# Reading mutations in a minibinder against a Pseudonocardia helix-turn-helix protein

The target is a helix-turn-helix protein from Pseudonocardia. The site combines a loop rich in charged residues, the helix that follows it, and a second loop bearing proline and tryptophan.

Target sequence: MARERQKDLYGTSLRSLVHGLAEDYGISQARLARVLGISPAMLCQLVSGERIKIGDPVASARLMILDQRRALVRCLDDRRIEEILDEVARIHDPWPRGGRTGSMAIGDLREIAGAEQLEEAAVKLDDDFPRLADFLRRVARDRSA

Starting minibinder, 63 residues: MTALELLEIYLAAAFFYGGFTLSEKLRLREFFKENYGDQELTEEEFRKIFNEEYDKIYFEENQ

Folding the sequences together gives this model.
């Protein structure tokens, strides 16, 4: 049950993913937990299947980037790998990174629609898509731009 | 940012990573409203508090 649900969320079990990341990056599981910003105990629970998913979206964003860069790091020396790990550990943005398939940065959405339009759209979505409505309101109210 | 603003960002971003149940969201919103409200937190402070509270909720709902 836990590993099947993890396959839906992560494409594979977290045991397989975590073990593969540790191997490719040449680091311990405890070091990987620190890079993700979660406790070693929590990562252990995710690997054992006692815990199904990561709750912290910043940790999820970091995991996704590490997984995406596995092929690259297999071609790099240890100094460059350490630079990547340090870069990932400084990410505080909870959103999916990279502008890849299906992702839209907050700034990109604000360029498509103004704050008033996003607020109006959120109202129309409240009944059927409350999470999307919440997201649009946060984008409309974002002061970082 | 206030604790409540940071929470809503996290709940929205979590949509892309499997989201939270309605019960989890309610409990997180109540916790931050009651204990922090409009108090400003750094992202580091918020993440620590968030992770600790989510861990408790997860434990209670999965026993």
């Amino acid at each position: 049950m836990a590993r099947e649900r993890q396959k839906d969320l992560y494409g594979t079990s977290l045991r397989s993913l975590v073990h593969g990341l540790a191997e490719d990056y040449g680091i311990s599981q405890a070091r990987l937990a620190r890079v993700l910003g979660i406790s070693p105990a929590m990562l252990c629970q995710l690997v054992s299947g006692e815990r199904i998913k990561i709750g912290d979206p910043v940790a999820s964003a970091r995991l996704m980037i590490l997984d995406q860069r596995r092929a690259l790091v297999r071609c790099l020396d240890d100094r460059r790998i350490e630079e990547i790990l340090d870069e990932v550990a400084r990410i505080h943005d909870p959103w999916p990174r990279g502008g890849r398939t299906g992702s839209m940065a907050i700034g990109d959405l604000r360029e498509i629609a103004g704050a008033e339009q996003l607020e109006e759209a959120a109202v129309k979505l409240d009944d059927d898509f409350p999470r999307l409505a919440d997201f649009l309101r946060r984008v409309a109210r974002d002061r970082s731009a | 940012m206030t604790a409540l603003e940071l929470l809503e960002i996290y709940l929205a971003a979590a949509f892309f990573y499997g989201g939270f149940t309605l019960s989890e969201k309610l409990r997180l919103r109540e916790f931050f409203k009651e204990n922090y409200g409009d108090q400003e937190l750094t992202e580091e402070e918020f993440r620590k508090i968030f992770n600790e509270e989510y861990d408790k909720i997860y434990f209670e709902e999965n026993q």

The binder's first helix lies against target P57 and the P94–P96 loop, while its third helix follows target R51 to V58. All structures and outcomes here come from computation rather than experiment. Each mutant is made from and compared with the reference, the best design so far, which is initially the starting sequence.

## E8M and F15Y

What follows from changing E8 and F15 in the binder's first helix?

The mutant scores below the reference. Neither original residue keeps a steady hold on the target, and the mutant cannot be placed reliably, so contacts do not explain the loss.

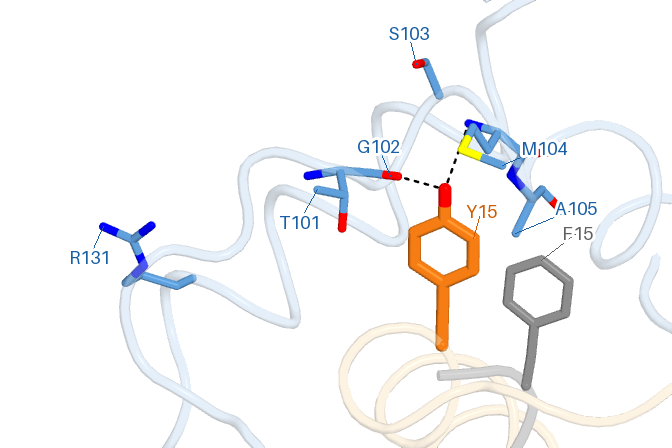
F15Y near target M104, A105 and R131, with the old side chain gray, the new one orange and target residues blue. Only one of the repeated predictions is pictured each time, with dashes for its possible hydrogen bonds; a bond that most other predictions lack is treated as absent in the text.

## L22K, F50W and F59D

How does the binder fare with lysine, tryptophan and aspartate at these hydrophobic positions?

It is predicted to bind more tightly and becomes the reference. In helix 3, F50 only grazes the target, whereas W50 rests on target P57 and hydrogen-bonds to the G55 backbone, using a ring NH that phenylalanine lacks. D59 adds a salt bridge to target R51, while K22 in helix 2 stays off the interface. W50 and D59 are the likely contributors, though neither is tested alone.

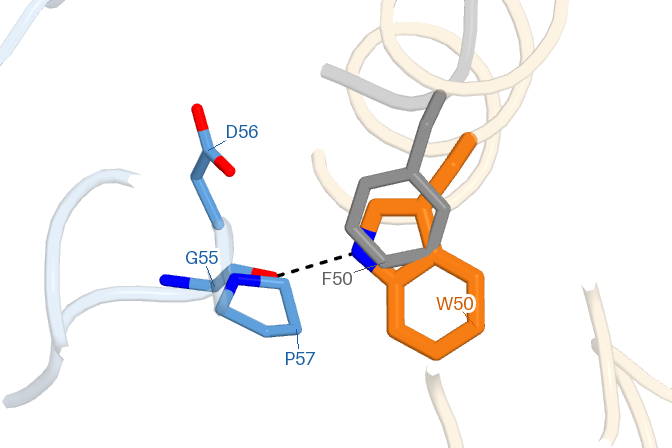
F50W beside target G55, D56 and P57.

## Y10R, F15Y and Y58F

What happens when these aromatic residues in helices 1 and 3 change together?

Predicted binding is far weaker, with no dependable pose. In the reference, binder Y10 lies against target P57 and P94, and Y58 hydrogen-bonds to the target's I52 backbone. Arginine may suit prolines less than a ring does, and phenylalanine has no hydroxyl to donate, but the effects cannot be separated.

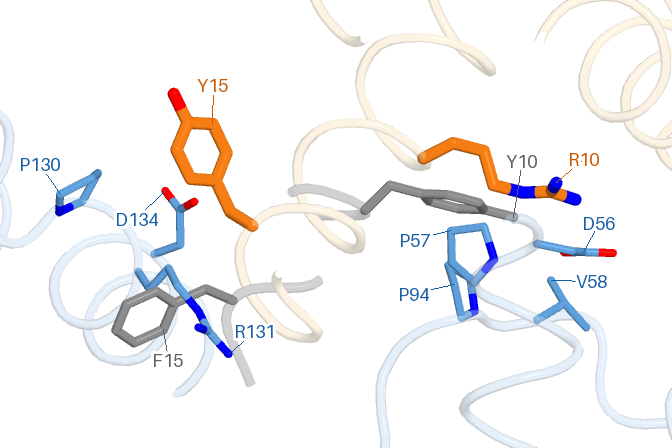
Y10R and F15Y with target P57, P94 and R131.

## D55E and D59E

Does the length of these helix 3 acids matter?

Lengthening both is computed to be unfavorable. Each aspartate forms a salt bridge with target R51; E55 keeps its bridge, but E59 loses contact. Since charge is unchanged, geometry probably matters.

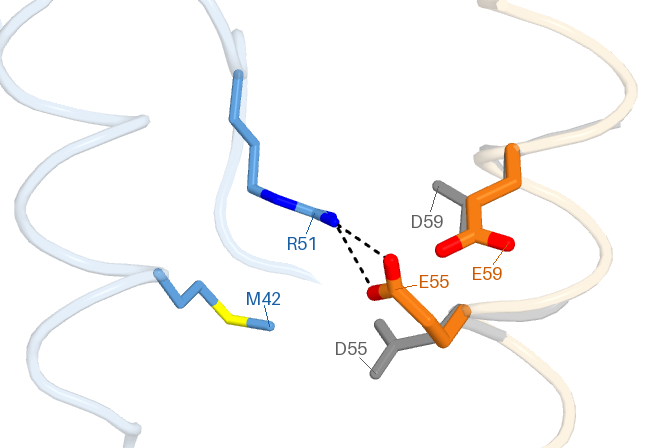
D55E and D59E near target M42 and R51, with the old binder laid onto the new pose.

## Y10F, R47S and Y54D

What comes of trimming binder Y10 and R47 while making Y54 acidic?

The mutant scores far below the reference, and its placement is uncertain. Serine cannot reproduce R47's salt bridge to target D56, and D54 replaces a ring lying on target G55 with a charge that D56 may repel. Binder Y10's lost hydroxyl could also contribute.

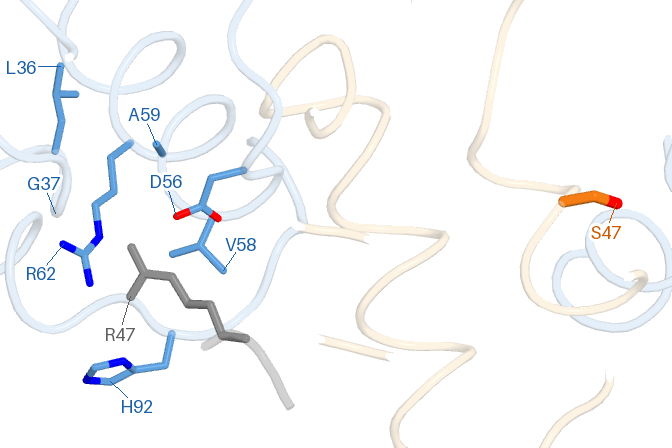
R47S near target D56, V58 and R62, with the mutant laid onto the reference pose.

## E24R and D55S

What is the effect of reversing a charge in helix 2 and removing one in helix 3?

The pair is predicted to impair binding severely. In the reference, E24 pairs with target K53 and D55 with target R51. No reliable complex emerges, plausibly because both salt bridges are forfeited and R24 brings positive charge toward a lysine.

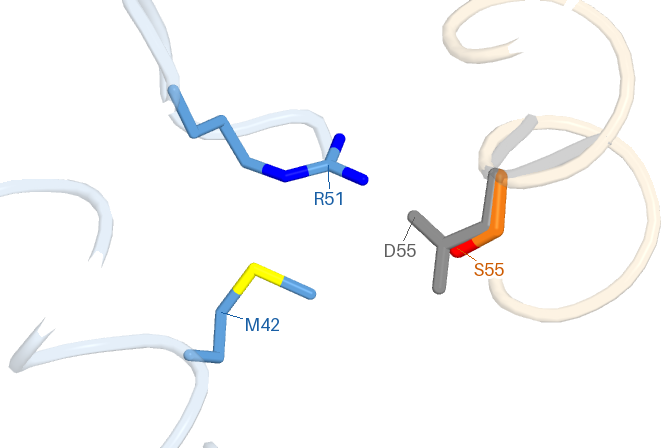
D55S near target M42 and R51, with the mutant laid onto the reference pose.

## F16V and Y54L

How do branched side chains compare with rings at these positions?

They are computed to be strongly unfavorable, leaving the pose unresolved. In the reference, F16 touches target M64 and Y54 covers target G55. Glycine leaves its backbone exposed to a flat ring, a fit leucine may not match, although Y54L is not tested alone.

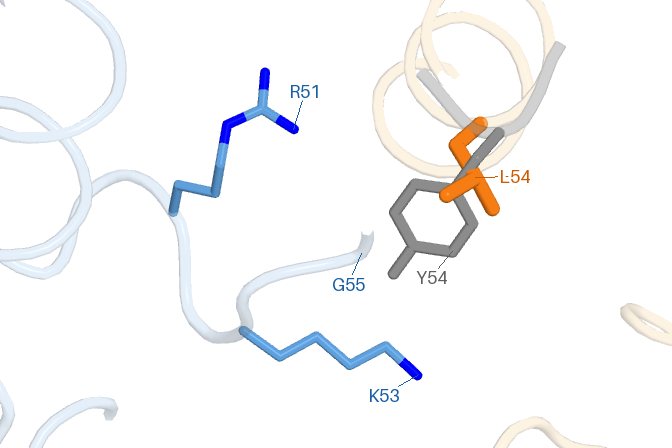
Y54L beside target R51, K53 and G55.

## Y17S and G19W

What if binder position 17 shrinks while loop position 19 grows?

The mutant is predicted to bind worse. Y17 nestles among target P57, S60, A61, M64 and P96 and hydrogen-bonds to the P94 backbone; S17 holds none of these. W19 reaches the target's L9, Y10, S60 and M64, but that apparently does not compensate.

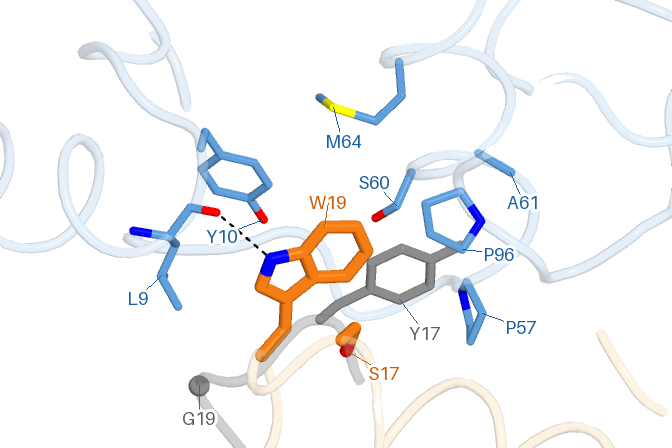
Y17S and G19W with target L9, Y10, P57, S60 and M64.

## Y17L

How does leucine alone compare with this helix 1 tyrosine?

It scores below the reference. L17 merely brushes target M64, giving up the broad packing and the hydrogen bond to target P94. This single mutation suggests that the site favors tyrosine's reach and polar tip.

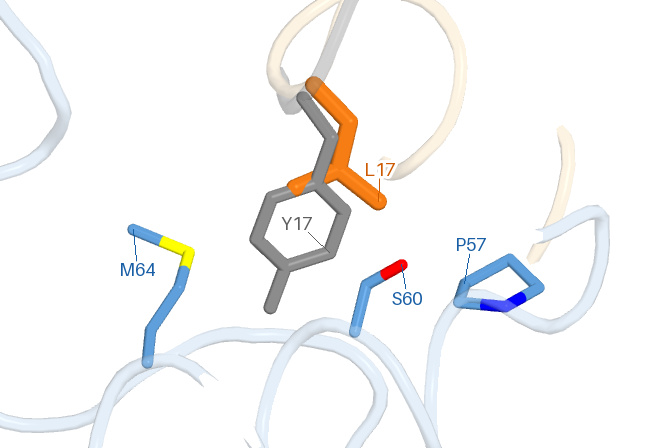
Y17L near target P57, S60 and M64, with the old binder laid onto the new pose.

## A13Y and E24D

What results from a larger residue at binder position 13 and a shorter acid at 24?

The combination is predicted to impair binding. D24 retains the salt bridge to target K53. Y13 trades alanine's contact with target P94 for P57, A61 and A105, the binder shifts, and Y17 loses its hydrogen bond. Crowding at position 13 is the likelier cause.

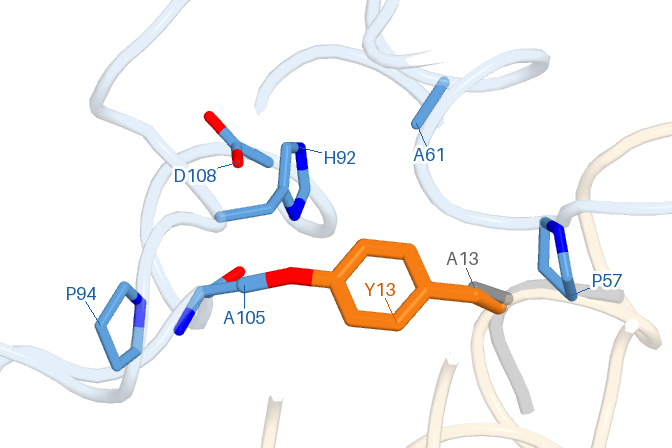
A13Y among target P57, A61, P94 and A105.

## F20I

What does isoleucine do in place of this loop phenylalanine?

The mutant scores above the reference and replaces it. F20 lies on target G55, whereas I20 only skims target K53. Binder A13 gains contact with target P57, so the smaller residue may let helix 1 settle differently, but the contacts give no clear explanation.

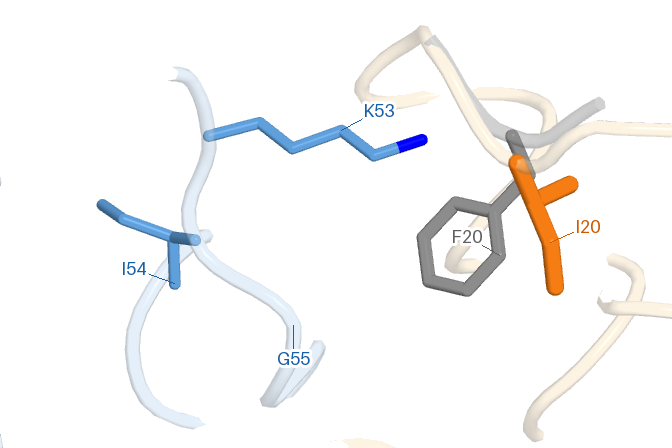
F20I beside target K53, I54 and G55.

## G19N and I20F

How does the binder's loop fare with asparagine at 19 and phenylalanine back at 20?

This version is predicted to bind more weakly. N19 keeps the backbone hydrogen bond to target K53 and adds bonds to target Y10 and I54. F20 returns to target G55, and binder A13 loses target P57. Undoing F20I may outweigh the new bonds, or the loop may prefer glycine's flexibility.

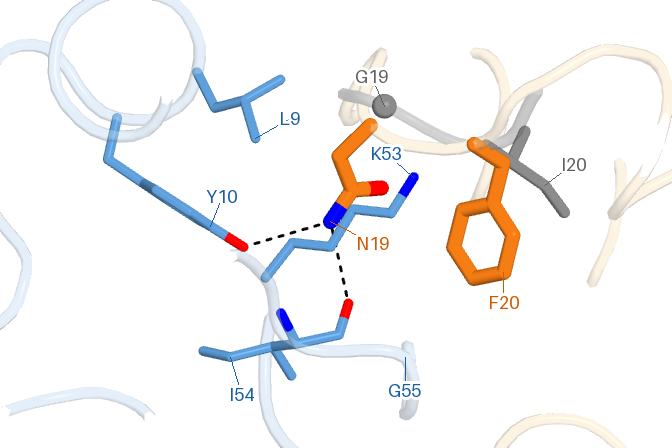
G19N and I20F near target Y10, K53, I54 and G55, with the old binder laid onto the new pose.

## Y58Q

What happens when glutamine replaces this helix 3 tyrosine?

The mutation is computed to be highly unfavorable. Y58 lies against target R51 and K53 and hydrogen-bonds to the I52 backbone, while Q58 makes only glancing contact. Polarity alone seems insufficient: the ring probably supplies a surface for those long side chains and positions the hydroxyl.

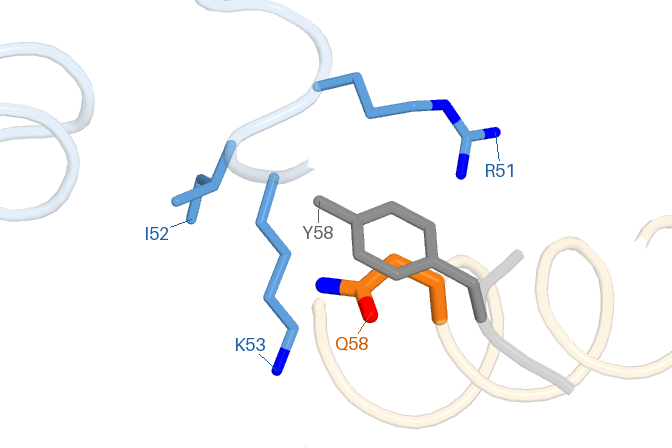
Y58Q with target R51, I52 and K53.

## Y10L and Y58H

How do leucine and histidine compare with these binder tyrosines?

The mutant scores far below the reference and has no trustworthy pose. Leucine removes the ring against target P57 and P94, and histidine may be too short to reach target I52. Given Y58Q, position 58 could account for much of the loss.

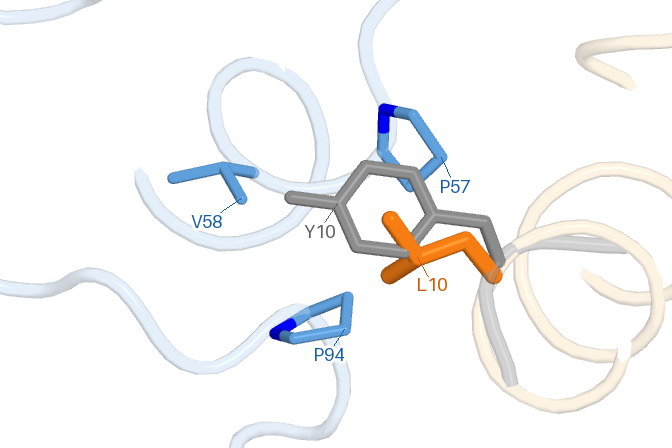
Y10L near target P57, V58 and P94, with the mutant laid onto the reference pose.

## Y17F, E30K and E61L

What follows from removing binder Y17's hydroxyl along with acids in helices 2 and 3?

The mutant is predicted to bind much worse. F17 still meets target S60, A61 and M64 but loses P57 and the bond to P94. Binder positions 30 and 61 make no lasting contact before or after. Y17L loses that bond too, at less cost, so the charge changes may contribute.

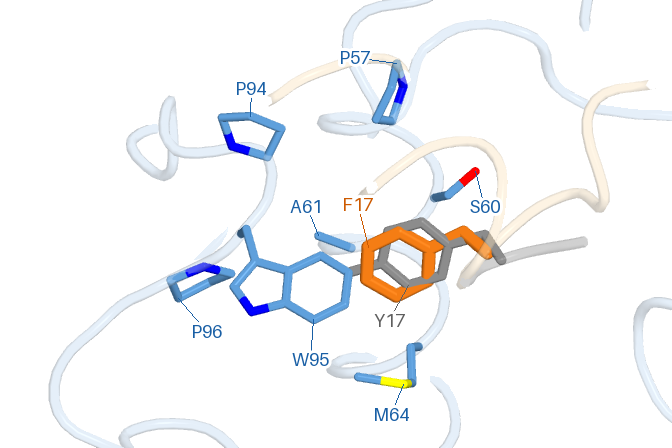
Y17F among target P57, S60, A61, M64 and P94.

## A13S and D59N

What is the effect of neutral polar residues at binder positions 13 and 59?

Together they are computed to be unfavorable. S13 hydrogen-bonds to the target's P94 backbone while Y17 loses its own bond there, suggesting competition. N59 reduces the salt bridge with target R51 to a hydrogen bond. Either change could be responsible.

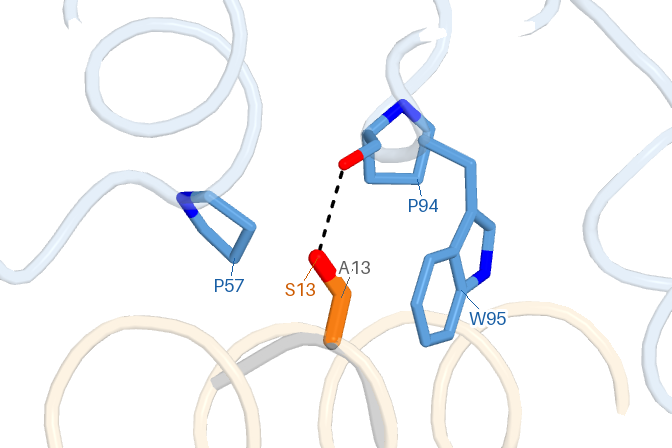
A13S near target P57, P94 and W95, with the old binder laid onto the new pose.

## A14S and I20V

How do these modest changes to helix 1 and the following loop fare?

The pair scores below the reference. Before and after, position 14 just grazes target P57 and position 20 target K53, so the contacts leave the result unexplained.

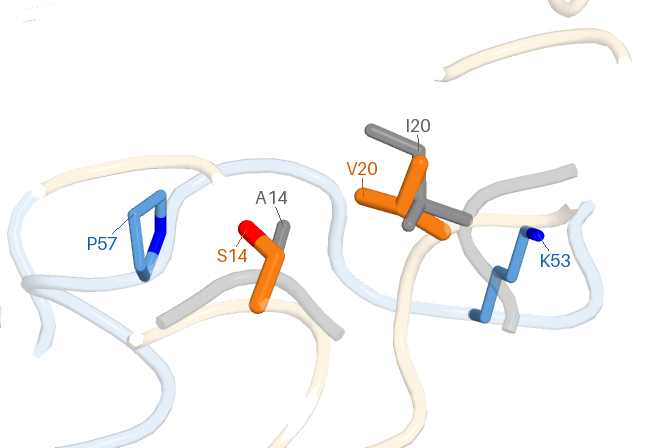
I20V and A14S beside target K53 and P57.

## F15E and F16E

What happens when neighboring phenylalanines in helix 1 become glutamates?

The change is predicted to improve binding and is carried forward. Position 15 remains free of steady contact, and E16 leans on target W95 as F16 does. Added negative charge may complement this arginine-rich site, but no new salt bridge supports that inference.

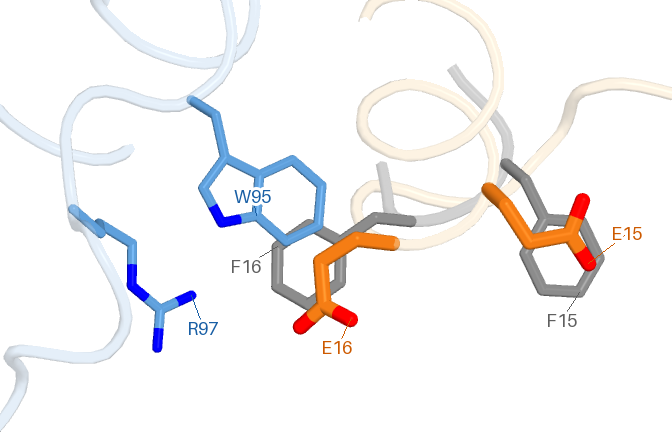
F16E and F15E near target W95 and R97.

## The resulting design and what the target favors

The best design carries F15E, F16E, F20I, L22K, F50W and F59D. It scores far above the start, and its interface is modelled with confidence.

Final sequence: MTALELLEIYLAAAEEYGGITKSEKLRLREFFKENYGDQELTEEEFRKIWNEEYDKIYDEENQ

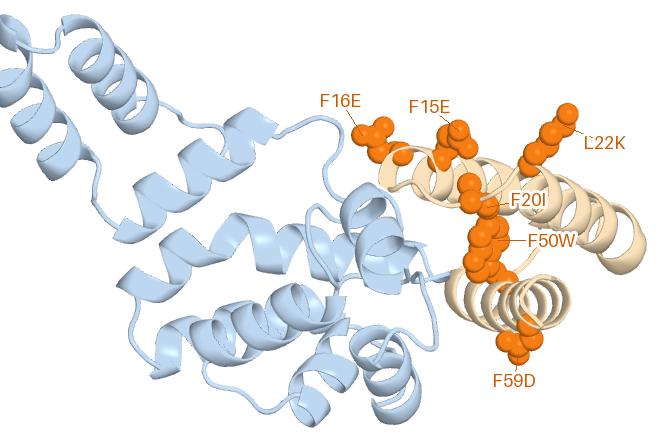
The final complex, with the target pale blue, the binder pale orange and side chains that differ from the start as orange spheres.

Against the target's prolines and W95, the predictions favor tyrosines at binder positions 10 and 17 around a small alanine at 13. Along the target's R51–P57 stretch, they favor W50, Y54 and Y58, with W50 and Y58 also hydrogen-bonding to backbone. Single mutations support Y17, Y58 and the loop residue I20; the other preferences rest on combined mutations and modelled contacts.

The favored polar pairings set binder D55 and D59 against target R51, E24 and the G19 backbone against target K53, and R47 and N51 against target D56. Binder positions 15 and 16 need no ring and accept glutamate. The predictions argue against replacing the interface tyrosines, enlarging A13 or making it polar, and removing or reversing the paired charges. Extra contacts in one place are no assurance of a better design when others are lost.